Single-residue variants of an antibody Fv against an actinomycete Ryr domain protein

The target is a ryanodine receptor Ryr domain-containing protein from Actinomycetes, and the sequence used may represent one domain of it. The site is formed by two helical stretches and nearby loops.

Target sequence: MAVHVDTIARVAHDANRALQLEQGDPAPSLPWDEAPRWQRNSARDGVSKALDGATPEQLHNSWCEFKLADGWAHGEVKDAARRTHPCLVPYEQLSEEQRAKDALFHAIVGALC

Starting Fv: VH: QVQLQESGPGLVKPSETLSLTCTVSGFSIINFALHWVRQAPGKGLEWLGVIFSSGKANYNTPFTSRLTISVDTSKNQFSLKLSSVTAADTAVYYCARRGGGDGEHWGQGTLVTVSS VL: EIVLTQSPDFQSVTPKEKVTITCRASQSIHDYLHWYQQKPDQSPKLLIKHADELESGIPSRFSGSGSGTDFTLTINSLEAEDAATYYCQQARSKHKTFGQGTKLEIK

Predicted structure:
Amino acid sequence: MAVHVDTIARVAHDANRALQLEQGDPAPSLPWDEAPRWQRNSARDGVSKALDGATPEQLHNSWCEFKLADGWAHGEVKDAARRTHPCLVPYEQLSEEQRAKDALFHAIVGALC
Amino acid sequence: QVQLQESGPGLVKPSETLSLTCTVSGFSIINFALHWVRQAPGKGLEWLGVIFSSGKANYNTPFTSRLTISVDTSKNQFSLKLSSVTAADTAVYYCARRGGGDGEHWGQGTLVTVSS
Amino acid sequence: EIVLTQSPDFQSVTPKEKVTITCRASQSIHDYLHWYQQKPDQSPKLLIKHADELESGIPSRFSGSGSGTDFTLTINSLEAEDAATYYCQQARSKHKTFGQGTKLEIK
Repeated sequence: MAVHVDTIARVAHDANRALQLEQGDPAPSLPWDEAPRWQRNSARDGVSKALDGATPEQLHNSWCEFKLADGWAHGEVKDAARRTHPCLVPYEQLSEEQRAKDALFHAIVGALC
Repeated sequence: QVQLQESGPGLVKPSETLSLTCTVSGFSIINFALHWVRQAPGKGLEWLGVIFSSGKANYNTPFTSRLTISVDTSKNQFSLKLSSVTAADTAVYYCARRGGGDGEHWGQGTLVTVSS
Repeated sequence: EIVLTQSPDFQSVTPKEKVTITCRASQSIHDYLHWYQQKPDQSPKLLIKHADELESGIPSRFSGSGSGTDFTLTINSLEAEDAATYYCQQARSKHKTFGQGTKLEIK
């Protein structure tokens, strides 16, 4: 393989961060090397699944199942201490903005594999 | 505040179906997942499966042909059915919810004995 | 299936000693490894989540470390109440698994 999973995950993570900064997100993700382990591991897992052929919807559904099984729940605000996340909803209920970010993630994985 | 309580028959005959209910209170099951775990007497913990609010379940591989986990969100109840039981299915059965801001919660467990 | 192998199976320990329990996974599970304590006739109790995150209300003498395939639970200065069976659990795959358990007894 030409590119390591960790490298692809870093590119996808930092691309999303750049978008957040440009859009004025009040709580942008930290740079890859400063991101919490759960976030880096989530990105690595997503890359691996996308390389195995998962669609953006399949990636989202898999992420939800993982988070729910790990004790996370839907909440209006992302709060790691309470284990709540606003994106813990069915794929069709995600905002267009969030679905676009998921599609971008998938496209980056496809381009670098 | 969050409570889980297993219930069901304590004795089940071989070849029949073991049926248990986990009744939850103190939170809505619509936003969480619930796990089933069992422990044969004197043995270790064995993960059986998880059920999501969507109704989808993931089962431990040895149980895929015999185990059904379901949820009734209107009653805040989860159900476990294990068909074709043998003495090897004698165990304490637990339901559990992982995590959340209020910590991990387990039921007290219920012993099911498979005996004729 | 991801198999977790704990070591040792059994250990007789003296209060105030440092106790180390290991858990080895058959394949990488990143940091998706949890530690549970179970006393006789009680439900399991979560001690450590995600390899090294202490659960709220658990005494600070408990700690966890490791990533990938090799993980360690440490009890610094064992207390008599720590006599119990300890289990690791992996949550990396959709099919969760437990280690076989490590029983600690007070000598």

Residues are numbered sequentially along each chain, not by an antibody scheme. All structures and outcomes are computational predictions, and none is measured in the laboratory.

One helical stretch of the target presents R37, N41 and D45, which face the light chain. The other presents E65, F66, L68, A69 and D70, meets both chains, and leads into a loop running from G71 through H74. Each mutant is compared with the parent sequence, meaning the best design up to that point.

Checked in silico, N to D at heavy position 31, in CDR-H1, looks like a large upgrade. The asparagine grazes target L68 and H74, whereas the aspartate grazes W72 and A73. Backbone hydrogen bonds from heavy G100 to target G71 and from heavy G101 to target R82 are lost. The change adds a negative charge with little difference in shape, but the contacts do not explain the gain. Heavy D31 is carried forward.

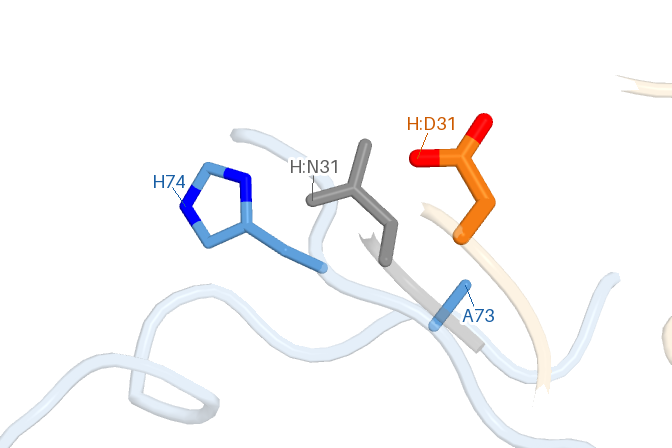
N to D at heavy position 31, with the old side chain gray, the new one orange, and target A73 and H74 blue. Here and below, any dashes link polar atoms that lie close in one sampled model; the text counts only contacts that most of the models share.

With R to Y at light position 92, in CDR-L3, the Fv ends up a much weaker predicted binder. The arginine forms a salt bridge with target D45, while the tyrosine mutant cannot be placed reliably on the target. A neutral ring cannot supply that charge pairing, which probably accounts for the loss. Light R92 stays.

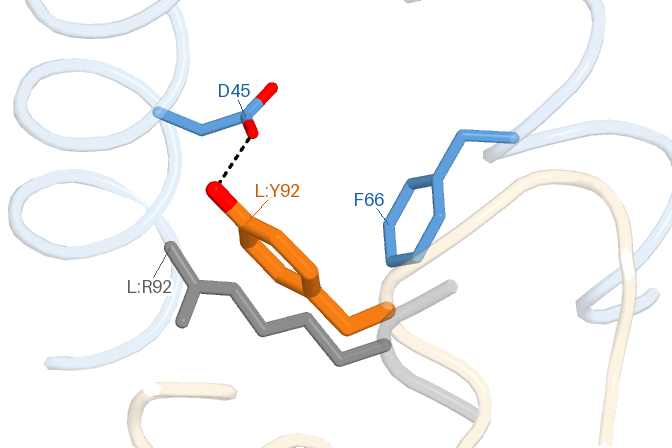
R to Y at light position 92, with target D45 and F66.

G to T at heavy position 100, in CDR-H3, is expected to leave the Fv less able to bind. Both residues only brush target G71, R82 and R83, and heavy R98 gains packing against target G71. These contacts offer no clear cause, although threonine may favor a less suitable loop shape. The change is not kept.

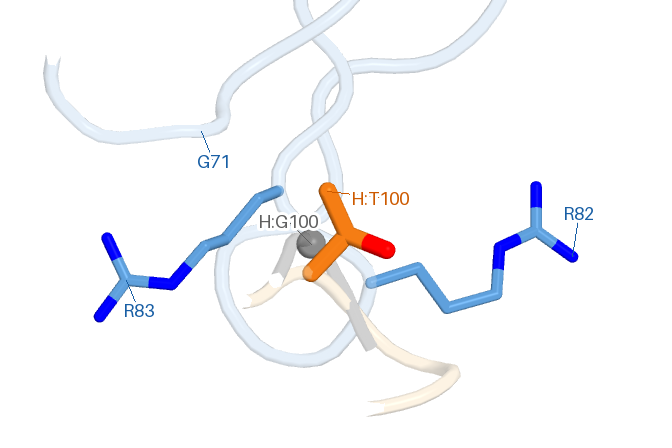
G to T at heavy position 100, with target G71, R82 and R83.

Assessed for binding, the mutant with A to I at heavy position 33, in CDR-H1, is predicted to bind far less strongly than the parent sequence. The alanine makes marginal contact with target L68 and A69, and no dependable complex emerges with isoleucine. The space beside this helix may accept a methyl group but not a larger, branched side chain. Heavy A33 is retained.

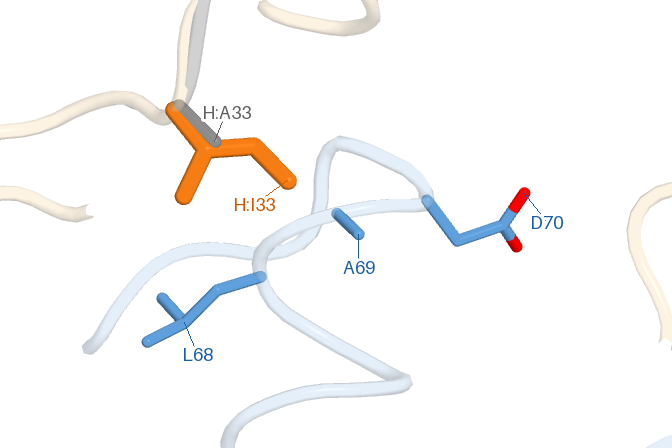
A to I at heavy position 33, overlaid on the parent pose, with target L68, A69 and D70.

The mutant with Y to F at light position 32, in CDR-L1, is modelled as engaging the target far less strongly. The tyrosine rests against target F66, but with phenylalanine the binding arrangement is uncertain. Only the hydroxyl is removed, suggesting that it has an important polar role. The tyrosine hydrogen bonds to target D45 in the starting design, though not in this parent, so its exact role is unclear. Light Y32 stays.

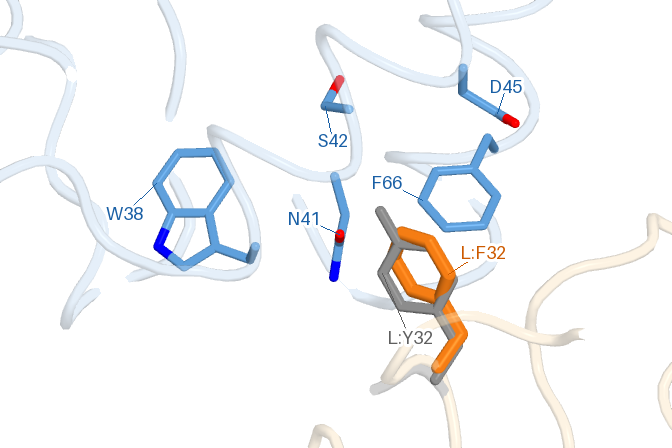
Y to F at light position 32, with target W38, N41, S42, D45 and F66.

According to the model, F to V at heavy position 52, in CDR-H2, likely diminishes binding greatly. The phenylalanine lies across target E65, L68 and A69, and the valine mutant has no well-defined placement. Valine is probably too small to cover this stretch of helix. The parent sequence is unchanged.

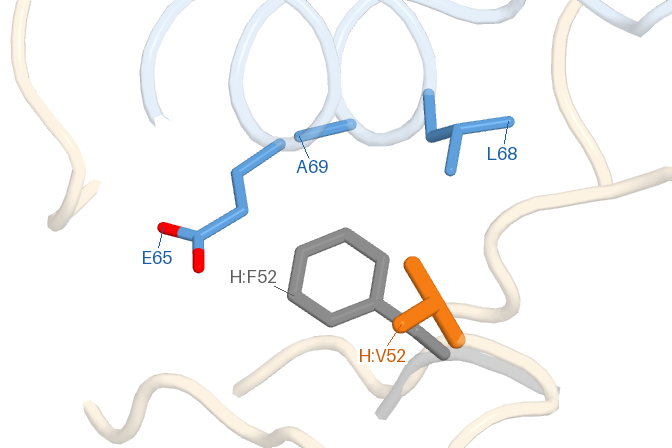
F to V at heavy position 52, with target E65, L68 and A69.

Examined computationally, H to F at heavy position 35, in CDR-H1, looks like a downgrade. The histidine sits against target A69 and hydrogen bonds to its backbone. Phenylalanine keeps no consistent target contact, although heavy R98 gains packing on target G71. The ring's lack of a hydrogen-bonding nitrogen is a plausible cause, and heavy H35 is retained.

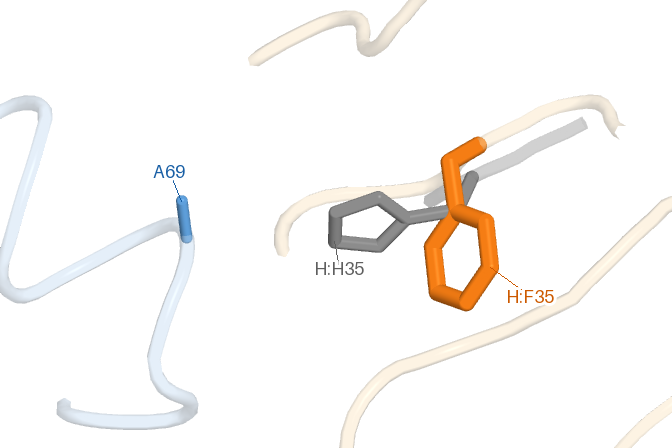
H to F at heavy position 35, with target A69.

Introducing G to E at heavy position 100 yields a much weaker binder in the prediction. Glycine skims target G71, R82 and R83, and glutamate skims G71, A73, R82 and T84. No salt bridge forms despite the nearby arginines. Glutamate may therefore alter the loop or bring an unpaired charge to the interface, though the contacts do not settle this. The change is discarded.

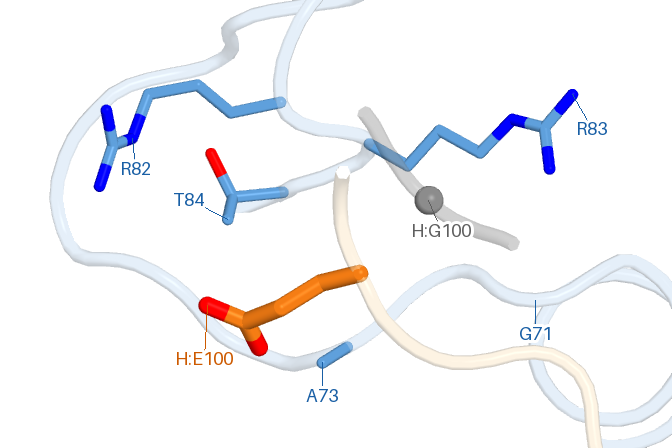
G to E at heavy position 100, with target G71, A73, R82, R83 and T84.

K to R at light position 96, in CDR-L3, is expected to leave the Fv better able to bind. The lysine scarcely reaches target A69, whereas the arginine hydrogen bonds to its backbone. Heavy R98 also gains a salt bridge with target D70. Since the positive charge is conserved, the benefit probably comes from the longer reach and additional hydrogen bond donors of the guanidinium group. Light R96 joins the parent sequence.

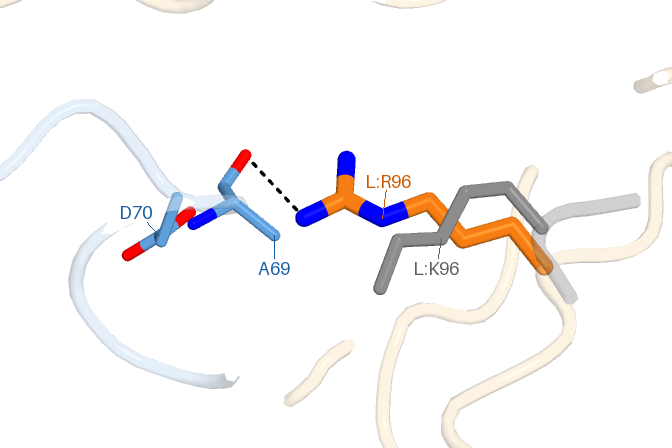
K to R at light position 96, with target A69 and D70.

When Y to D at light position 32 is assessed, computed binding is far weaker than for the parent sequence. Tyrosine packs against target N41 and F66, while aspartate keeps only F66, and light H30 loses its hydrogen bond to target D45. A carboxylate may be unwelcome near that acidic residue. Together with the phenylalanine mutant, this suggests that both ring and hydroxyl matter, and light Y32 is kept.

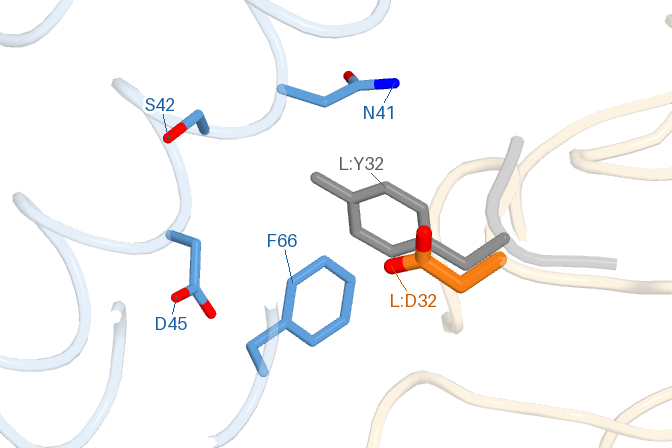
Y to D at light position 32, with target N41, S42, D45 and F66.

The mutant with G to P at heavy position 100 is predicted to engage the target more strongly than the parent sequence does. Glycine's glancing contacts with target G71, R82 and R83 give way to no persistent contact for proline. Elsewhere, heavy D31 now packs against target A73 and hydrogen bonds to the H74 backbone. Heavy A33 gains packing on target A69, while heavy H35 and F52 lose theirs and H35 also loses its hydrogen bond there. Unlike threonine or glutamate, proline tightly restricts the backbone, and it may hold CDR-H3 in a shape that seats CDR-H1 better. Heavy P100 is carried forward.

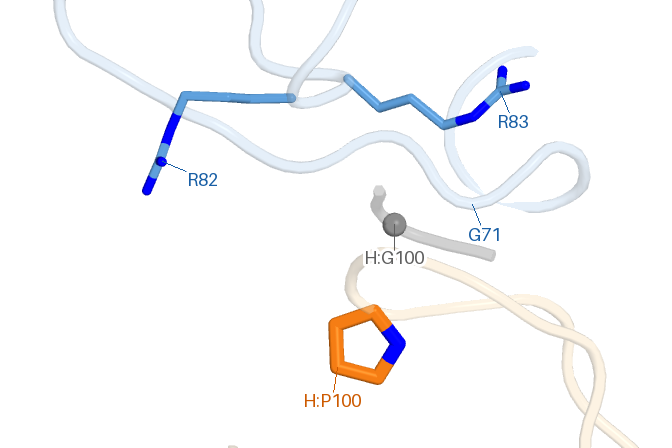
G to P at heavy position 100, with target G71, R82 and R83.

The model indicates that G to Y at heavy position 99, in CDR-H3, likely reduces binding sharply. Either residue makes only faint contact with target G71. However, heavy D31 loses its hold on target A73 and H74, and heavy A33 no longer packs against target A69. The bulky ring, or the loss of glycine's backbone freedom, may displace CDR-H1. Heavy G99 stays.

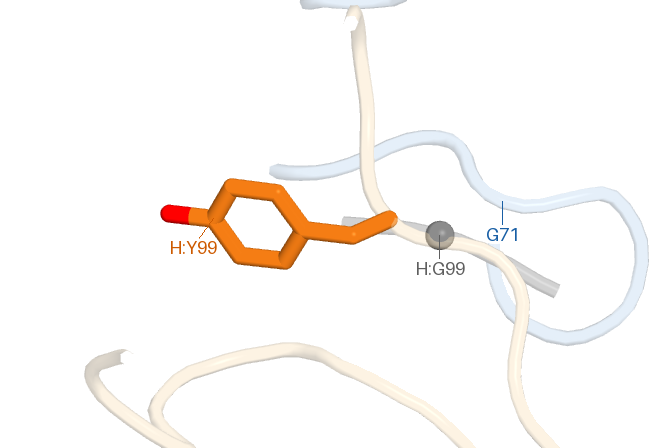
G to Y at heavy position 99, with target G71.

In silico, F to I at heavy position 52 looks like a large downgrade. Phenylalanine covers target E65 and L68, but isoleucine covers only L68. Heavy D31 loses its hydrogen bond to target H74, heavy A33 and R98 lose packing on target L68 and D70 respectively, and heavy R98 approaches the like-charged target R83. Heavy H35 regains its bond to the target A69 backbone and heavy P100 meets target A73, evidently without compensating. Hydrophobicity alone seems insufficient here, and the change is dropped.

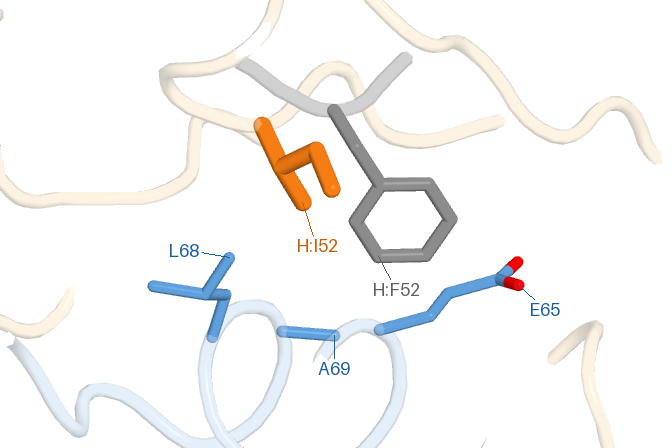
F to I at heavy position 52, with target E65, L68 and A69.

With F to H at heavy position 52, the Fv ends up a far weaker binder in the model. In place of phenylalanine's packing on target E65 and L68, there is no trustworthy bound arrangement. Histidine is aromatic but smaller and more polar. Taken with valine and isoleucine, this points to a need for a broad, nonpolar ring. Heavy F52 is retained.

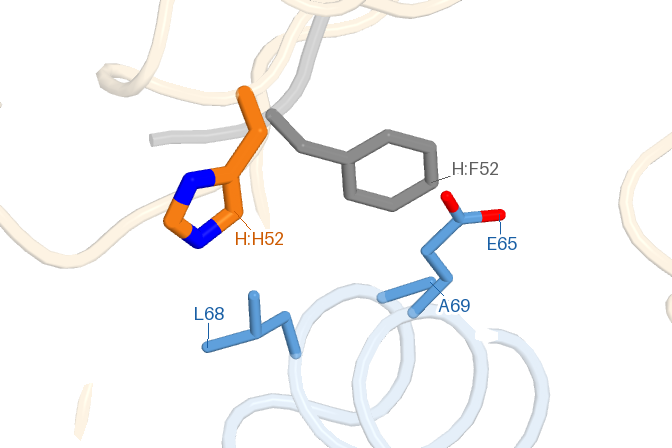
F to H at heavy position 52, overlaid on the parent pose, with target E65, L68 and A69.

D to N at heavy position 31, which restores the starting residue, is expected to leave the Fv less able to bind. Aspartate packs against target A73 and hydrogen bonds to the H74 backbone, whereas asparagine only grazes L68, W72, A73 and H74. Heavy H35 recovers its packing and hydrogen bond at target A69, heavy A33 loses its packing there, and heavy R98 nears the positive target R83. The carboxylate may be the better partner for this loop's backbone, and heavy D31 stays.

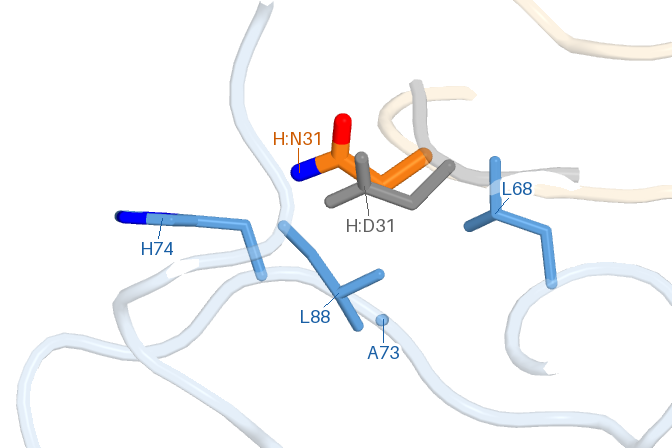
D to N at heavy position 31, with target L68, A73, H74 and L88.

The best design of the series combines N to D at heavy position 31, G to P at heavy position 100 and K to R at light position 96. It ranks far above the starting Fv in predicted binding, and its interface is modelled with confidence.

Final Fv: VH: QVQLQESGPGLVKPSETLSLTCTVSGFSIIDFALHWVRQAPGKGLEWLGVIFSSGKANYNTPFTSRLTISVDTSKNQFSLKLSSVTAADTAVYYCARRGPGDGEHWGQGTLVTVSS VL: EIVLTQSPDFQSVTPKEKVTITCRASQSIHDYLHWYQQKPDQSPKLLIKHADELESGIPSRFSGSGSGTDFTLTINSLEAEDAATYYCQQARSKHRTFGQGTKLEIK

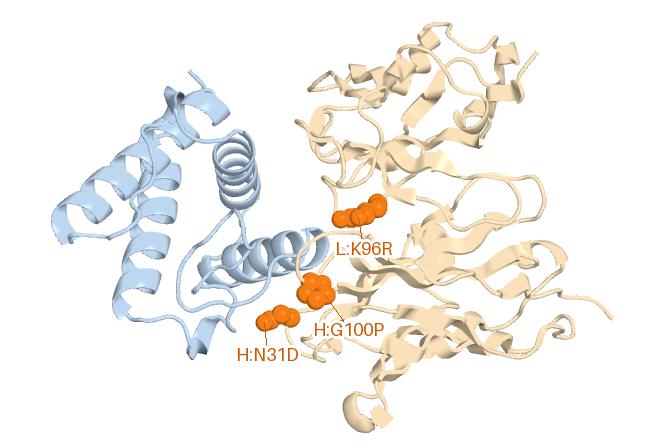
The whole final complex, with the target pale blue, the Fv pale orange and side chains that differ from the start as orange spheres.

On the heavy chain, the predictions favor a broad nonpolar ring at position 52 over target E65 and L68, a small side chain at 33 against target L68 and A69, and aspartate at 31 beside target A73 and H74. Positive charges at heavy K56 and R98 pair with target E65 and D70. Glycine at heavy 99 and proline at heavy 100 appear to help through loop shape. Histidine is preferred to phenylalanine at heavy 35, although its contact is absent from the final model.

On the light chain, they favor tyrosine at 32 against target N41 and F66, arginine at 92 for target D45, and arginine at 96 for the target A69 backbone. Light D31 and D52 pair with target R37, and light H30 and H50 hydrogen bond to target D45 and D70 respectively, though these four, like heavy K56 and R98, are not varied. The predictions disfavor added bulk at heavy 33 or 99, smaller side chains at heavy 52, threonine or glutamate at heavy 100, and removal of the light Y32 hydroxyl or the light R92 charge.